# Side-chain recognition between a minibinder and a CheY-like protein

The target was a CheY chemotaxis protein, or CheY-like receiver (REC) domain, from Sphingomonadaceae.

Target sequence: MKNLSSTLSVWPSQQPRPAILVVEDQIIIATAMHDSLIELGADVVGPCLTLQSALGVAASAKIDAAVLDVWLNGELSYPVADLLVQRRIPFLFTSSVNVDREPPQFHHFPRLLKPFSDEELRSALSALWTPPRTVPPTAPFAA

Starting minibinder sequence: SKEKEKKLYNKIILLKIYLEGVFEGEDVDSFDPSYLKEKYGMDPKKTKEIFLELYKEIKDSGIPLKDAIKQAEDFIEEYEKNN

Structure prediction before any mutation:
């Protein structure tokens, strides 16, 4: 109960082990992220170490969410982000520094600056599945 | 935390051992994991799982295996210097 209760607070109740894509070019960070996600009760897709590998995986694999580094071996990962948006897969960015000229379409996505703690990762992932507080939607009857 | 960092350190040592074995042409499946559990206190099956995923990615992407080993060596050296 206590371990399942703790992990269930992060994931939707109908996905007991969400598949989380990790896109990260540093093997040490990818390994640390893998361990953290396993401990949180997720399955890890990847890790993908390159833009090309991430594009292939993001296009077709079963993915419930993603953790996506902004820089991959000197290339920007925004093409992967575009695929994730097209597939309606929630994701967050990670980066070592702020990107000076982030495209406007990505300004609203959550971002974690490295280094980050397991609790910061957990909180950011939980926010991906928690809808923002909004005016309750009215059933459409204005046909 | 210090405990989380130590677990990562032990895992990276194990990953380096796997990478070096493959670099020297050894068969990953013939590696005896019981030595690793006793010495490092880690479940070698879990370490083998992430190694196989990373190795497949390294191999498919063309990242030189020596670069992966160097990343592990640099991390191990830095950790040991500070601990």
């Amino acid at each position: 109960m206590k371990n399942l209760s703790s992990t269930l607070s992060v994931w939707p109740s109908q996905q007991p082990r969400p598949a989380i894509l990790v896109v990260e070019d540093q093997i040490i960070i990818a390994t640390a992220m893998h361990d953290s996600l396993i401990e949180l009760g997720a399955d890890v897709v990847g890790p993908c170490l390159t833009l090309q590998s991430a594009l292939g995986v993001a296009a077709s694999a079963k993915i419930d969410a993603a953790v996506l580094d902004v820089w991959l071996n000197g290339e920007l990962s925004y093409p992967v982000a575009d695929l994730l948006v097209q597939r309606r897969i929630p994701f967050l960015f990670t980066s070592s520094v702020n990107v000076d000229r982030e495209p406007p379409q990505f300004h609203h996505f959550p971002r974690l600056l490295k280094p980050f703690s397991d609790e910061e990762l957990r909180s950011a992932l939980s926010a991906l599945w928690t809808p923002p507080r909004t005016v309750p939607p009215t059933a459409p009857f204005a046909a | 935390s210090k405990e989380k960092e130590k677990k990562l350190y032990n895992k990276i040592i194990l990953l380096k051992i796997y990478l070096e074995g493959v670099f020297e042409g050894e068969d990953v499946d013939s590696f005896d994991p019981s030595y690793l559990k006793e010495k490092y206190g880690m479940d070698p099956k879990k370490t083998k799982e992430i190694f196989l995923e990373l190795y497949k990615e390294i191999k498919d992407s063309g990242i030189p295996l020596k670069d992966a080993i160097k990343q592990a060596e640099d991390f191990i050296e830095e950790y040991e210097k500070n601990n």

However plausible they seem, the structures and binding effects described here were all computed, not measured.

## Binder helices 1, 3 and 4 around target residues 28 to 35

The first mutant carried K46E in binder helix 3, where Lys46 had no lasting contact with the target. It ranked better than the starting design and became the current lead. Glu46 lay near the like-charged target Asp35, normally an unfavorable arrangement, so the contacts did not explain the gain.

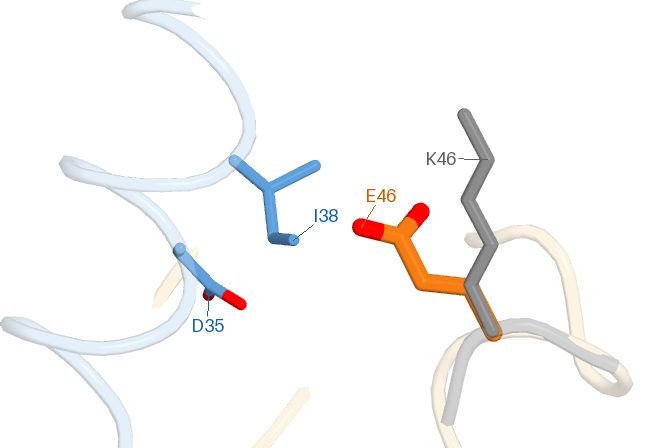
K46E, with the old side chain in gray, the new one in orange, and target Asp35 and Ile38 in blue. These views use one predicted model apiece and draw its polar contacts as dashes; the text follows the consensus of the predictions, so the two can differ.

L8F in helix 1 was paired with F75I in helix 4. Binder Leu8 had rested against target Ala32, and Phe75 against target Ile28. This mutant came out far behind in the prediction, with no reliable placement on the target. Crowding at position 8 or loss of the ring at 75 could have been responsible.

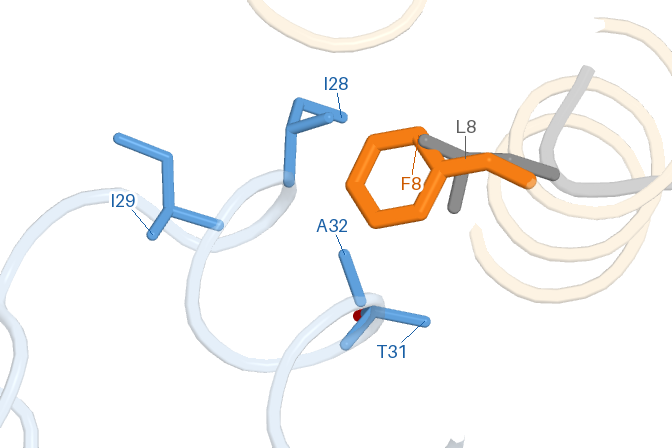
L8F, laid onto the earlier design's pose, with target Ile28, Ile29, Thr31 and Ala32.

I12M replaced a helix 1 residue that touched target Ile28 and Thr31. The mutant ranked worse. Met12 kept both partners, but binder Lys11 and Leu15 lost their packing against target Thr31, as did binder Ile50 against target Pro47. The longer side chain may have shifted how the neighboring residues were seated.

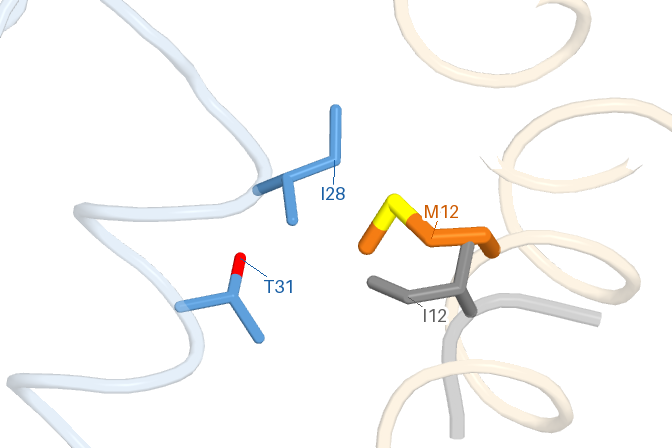
I12M beside target Ile28 and Thr31.

F75Y added a hydroxyl to the binder ring lying against target Ile28. The ranking was essentially unchanged, and the current lead kept Phe75. Tyr75 made the same contact, suggesting that the ring did the work and the hydroxyl was merely tolerated.

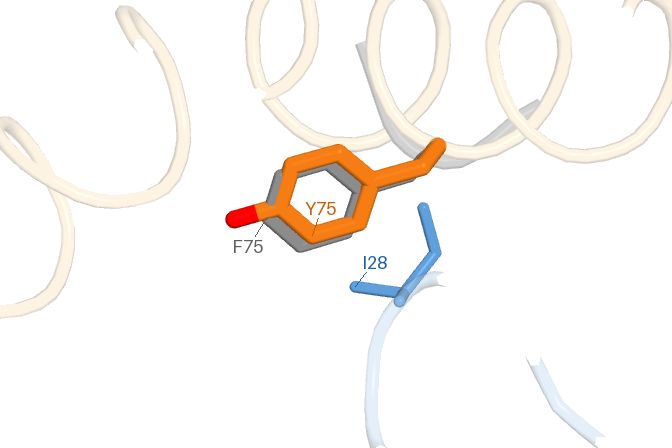
F75Y beside target Ile28.

## A binder loop away from the contact surface

V28P altered a binder loop in which Val28 had no persistent target partner. The substitution was expected to enhance affinity and joined K46E in the current lead. Pro28 also stayed clear of the target. Elsewhere, binder Ile58 met target Ile27, while Leu15, Glu46 and Leu54 drew away from target Thr31, Asp35 and Leu49, respectively. Proline restricts the backbone, so it may have acted indirectly by stiffening the loop and adjusting the helices.

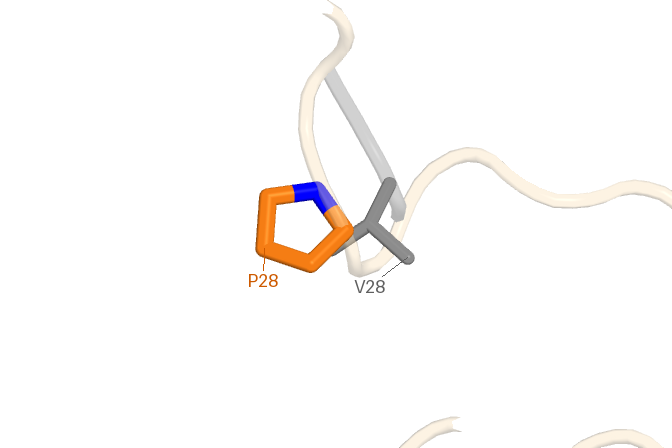
V28P, with no target residue near enough to be drawn.

## The target loop around Leu49 and the helix bearing Asp35

I50S and E57Y were made together in helix 3. Ile50 had touched target His34 and Pro47, while Glu57 had lain against target Cys48 and Leu49, hydrogen bonding to the Leu49 backbone and to target Ser53. The pair ranked worse than the current lead. Ser50 found no stable partner, and Tyr57 moved onto target Gly46 and Pro47 without those hydrogen bonds. New contacts from binder Leu54, Ile58 and Ser61 apparently did not compensate.

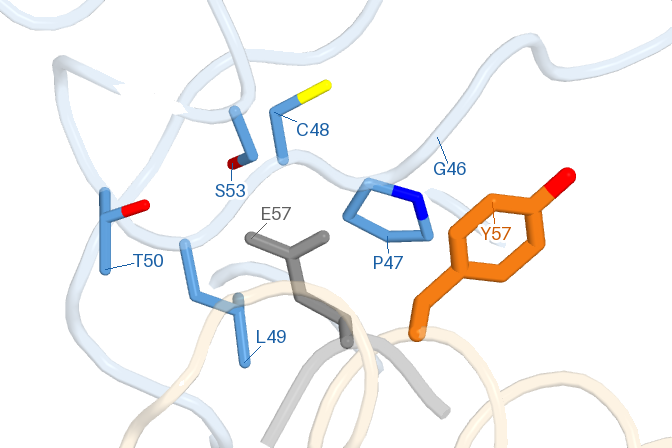
E57Y with target Gly46 through Thr50 and Ser53.

E57A alone trimmed away the carboxylate that had bonded to the target's Leu49 backbone and Ser53. It was expected to reduce affinity greatly, and no dependable bound arrangement emerged. A carboxylate readily accepts hydrogen bonds from backbone amides and hydroxyls, so Glu57 probably held helix 3 in register with the target loop.

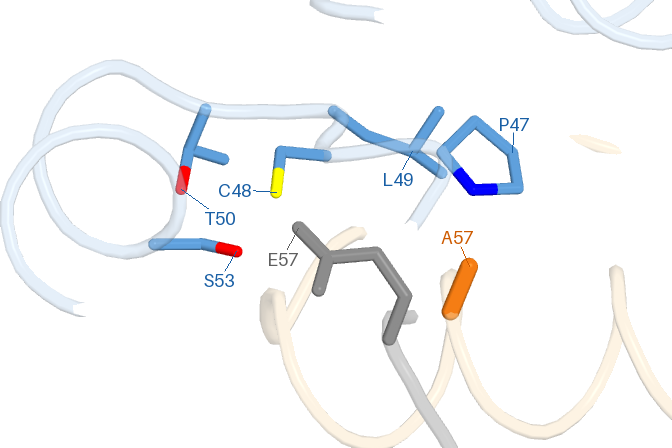
E57A with target Pro47 through Thr50 and Ser53.

In helix 1, K11Y replaced a lysine that leaned on target Thr31 and Asp35 and formed a salt bridge with the latter. The mutant fell far behind in the prediction and could not be positioned with confidence. A rigid, neutral ring presumably could not stand in for a flexible cation opposite the aspartate.

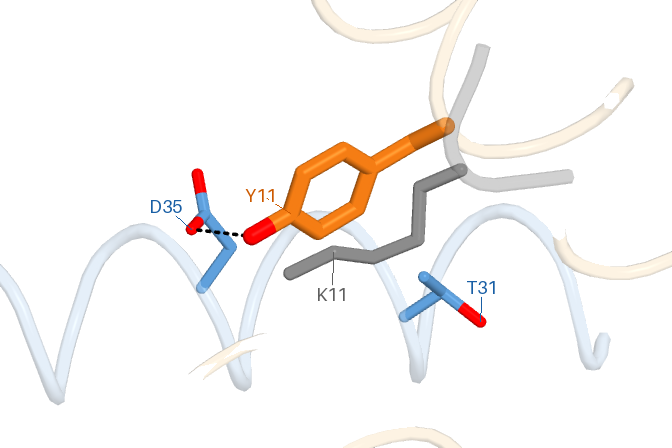
K11Y facing target Thr31 and Asp35.

I63M changed a binder loop residue that sat against target Leu49. It ranked worse. Met63 held no consistent contact, although binder Leu54 regained target Leu49. The compact, branched isoleucine seemed better suited to this small hydrophobic patch than a more mobile chain.

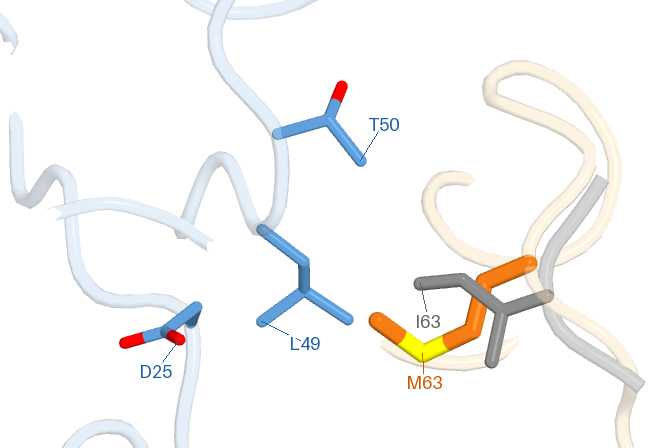
I63M with target Asp25, Leu49 and Thr50.

E46W and I63W introduced two tryptophans, where Glu46 had only grazed target His34 and Ile38, and Ile63 had met target Leu49. The prediction put this mutant far behind the current lead. Trp46 touched target Asp35, and Trp63 spread over target Ile27, Leu49 and Thr50 and hydrogen bonded to target Asn73. Binder Gln71 gained target Asp25 and Gln26, while Ile58 lost target Ile27. The added contacts did not account for the result; either bulky ring may have distorted the fit.

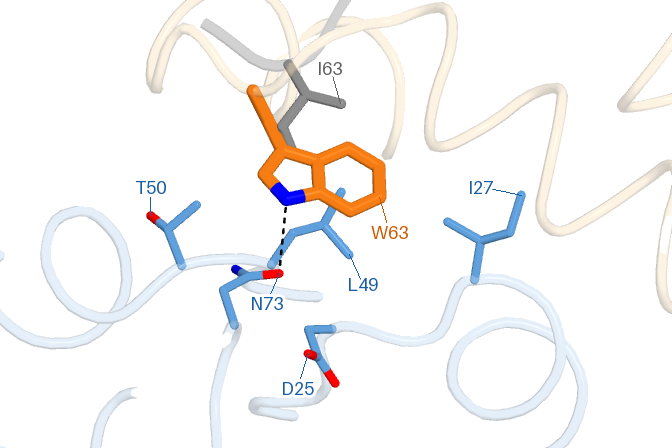
I63W among target Asp25, Ile27, Leu49, Thr50 and Asn73.

## The target strand at Val44 and the Ile27–Ile28 patch

Another mutant combined I12V in helix 1 with E53K in helix 3. Ile12 had contacted target Ile28 and Thr31, whereas Glu53 had merely brushed target Gly46. It ranked far better, and both substitutions entered the current lead. Val12 retained only target Ile28, and Lys53 hydrogen bonded to the backbone of target Val44 while lying along Pro47. Binder Ile50 also reached target Thr31, and Leu54 returned to target Leu49. Unlike glutamate, lysine can donate a hydrogen bond to a backbone carbonyl, and the smaller valine may have let the helices settle, but neither substitution was tested alone.

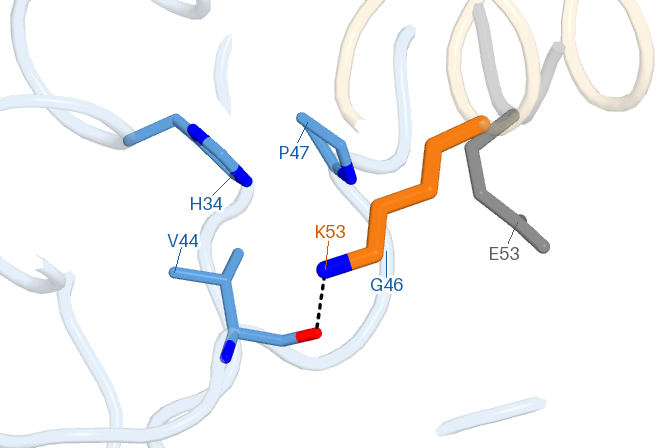
E53K with target His34, Val44, Gly46 and Pro47.

Q71R replaced a helix 4 glutamine that both touched target Ile27 and hydrogen bonded to its backbone. A large reduction in affinity was predicted. Arg71 still touched Ile27 but bonded to target Gln26 instead, and binder Ile50, Lys53 and Leu54 lost their packing against target Thr31, Pro47 and Leu49, respectively. The longer, charged side chain probably gave up a precise backbone anchor and disturbed helix 3 as well.

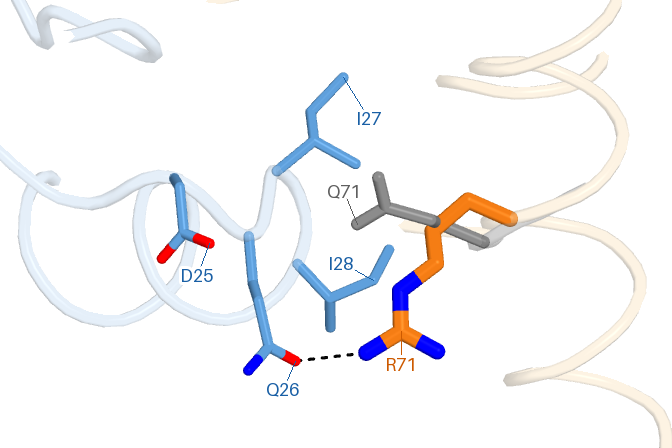
Q71R with target Asp25, Gln26, Ile27 and Ile28.

F75M exchanged the binder ring over target Ile28 for a flexible thioether chain. This mutant ranked far worse. Met75 still reached Ile28, so the contacts alone did not explain the drop, though a flat, rigid ring may have covered the isoleucine better or supported the binder's own fold.

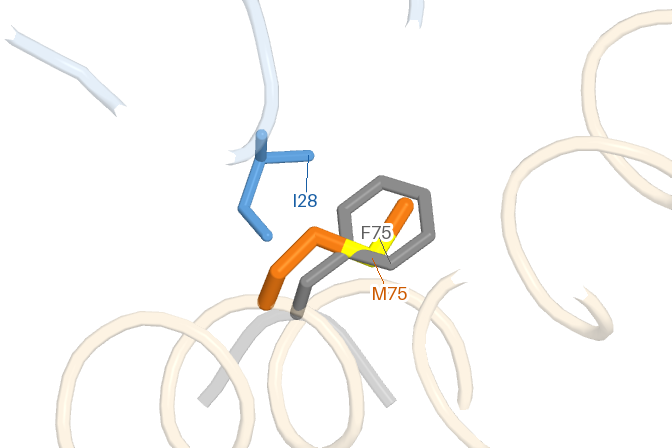
F75M beside target Ile28.

## The target helix face from Ile28 to His34

I50Y enlarged a helix 3 residue that by then lay among target Thr31, His34 and Pro47. The mutant came out ahead in the prediction and became the current lead. Tyr50 preserved that packing and added hydrogen bonds to the side chain and backbone of target Thr31. Binder Glu46 bonded to target His34, Lys53 traded its packing against target Pro47 for a bond to the Gly46 backbone, and Leu54 moved from target Leu49 to Ile27. Tyrosine likely suited this partly polar site by offering both a broad surface and a hydroxyl.

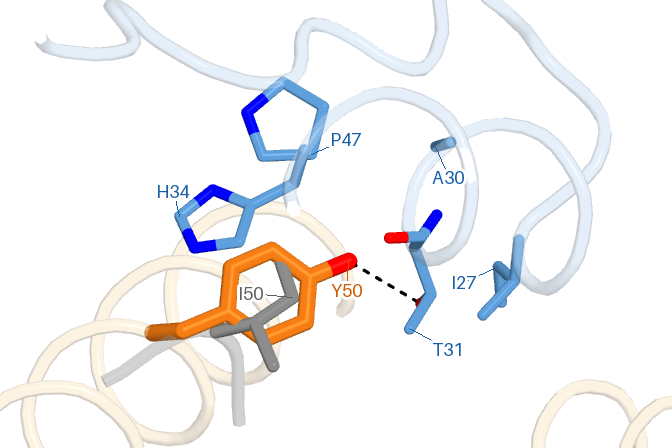
I50Y among target Ile27, Ala30, Thr31, His34 and Pro47.

Y50L put an aliphatic side chain in place of the tyrosine that bonded to target Thr31 and touched His34 and Pro47. It was expected to reduce affinity. Leu50 touched the same residues but made no hydrogen bonds, supporting the inference that tyrosine supplied more than hydrophobic contact.

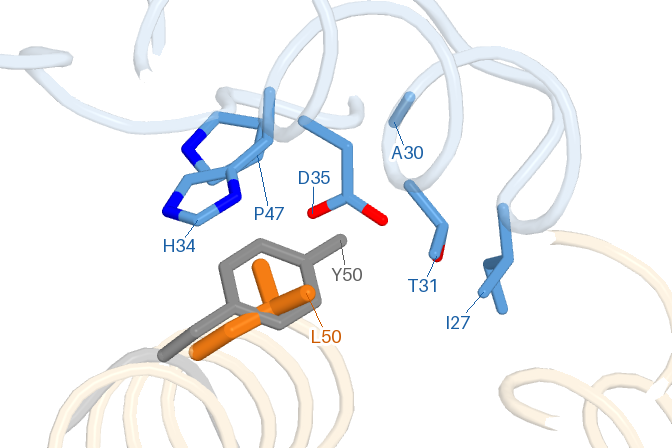
Y50L among target Ile27, Ala30, Thr31, His34, Asp35 and Pro47.

F75V shortened the helix 4 side chain that covered target Ile28. The mutant ranked worse, although Val75 maintained the contact. Taken with the methionine and tyrosine mutants, this suggested a preference for an aromatic ring rather than for any nonpolar group.

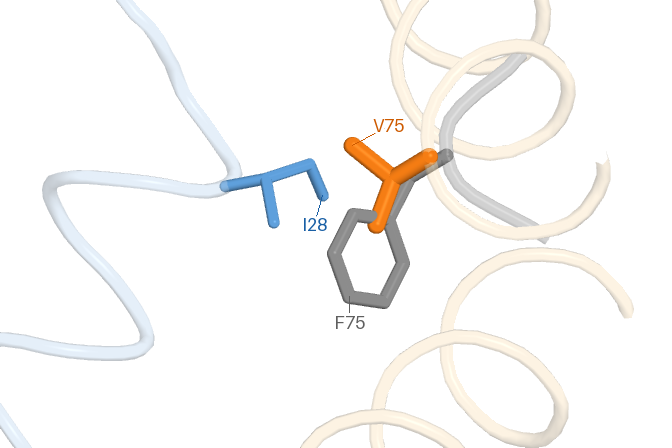
F75V beside target Ile28.

E46N neutralized a binder residue that rested on target His34 and hydrogen bonded to it, close to the negative charge of target Asp35. The prediction placed it about level with the current lead, which kept Glu46. Asn46 only skimmed target His34 and Ile38. The lost bond may have been offset by relief of repulsion, or neither may have mattered much.

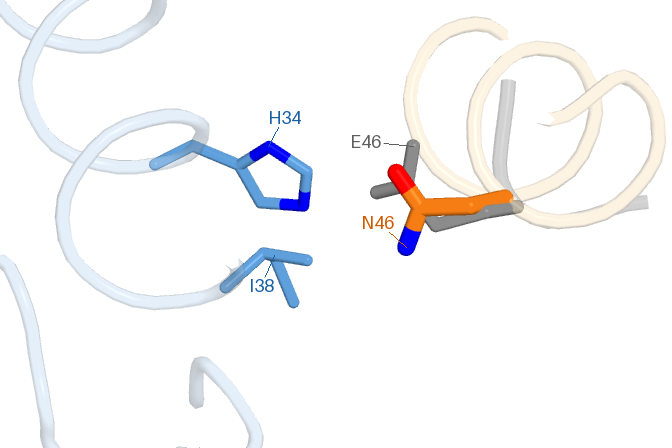
E46N with target His34 and Ile38.

## The assembled interface

The best design overall carried I12V, V28P, K46E, I50Y and E53K. It ranked far better than the starting design, and its interface was modelled with confidence.

Final minibinder sequence: SKEKEKKLYNKVILLKIYLEGVFEGEDPDSFDPSYLKEKYGMDPKETKEYFLKLYKEIKDSGIPLKDAIKQAEDFIEEYEKNN

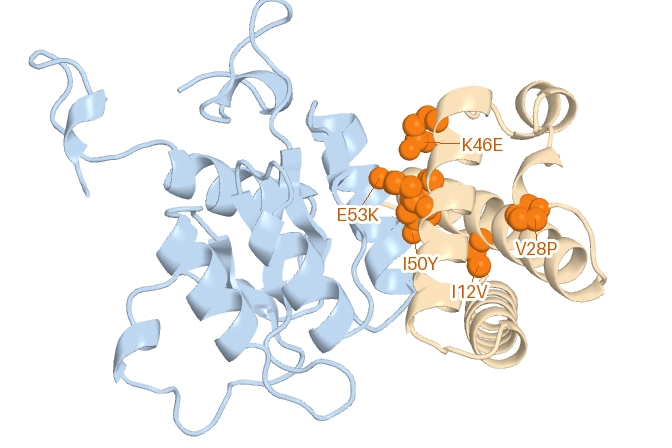
The whole final complex, with the target in pale blue, the binder in pale orange, and side chains that differ from the start as orange spheres.

The predictions favored a binder that combined close nonpolar packing with well-placed polar anchors, several of them directed at the target's backbone. These were a carboxylate at binder position 57 for target Leu49 and Ser53, a glutamine amide at 71 for target Ile27, and a lysine at 11 for target Asp35. They also favored tyrosine at 50 against target Thr31, His34 and Pro47, phenylalanine or tyrosine at 75 over target Ile28, and isoleucine at 63 beside target Leu49. Binder Val12 and Lys53 were favored as a pair, and Pro28 helped without touching the target. Position 46 accepted glutamate or asparagine about equally.

The predictions disfavored replacing the polar anchors, exchanging the rings at 50 and 75 for nonaromatic side chains, and putting methionine at 12 or 63. Paired tryptophans at 46 and 63 also fared poorly despite their new contacts, suggesting that this target rewarded fit more than added bulk.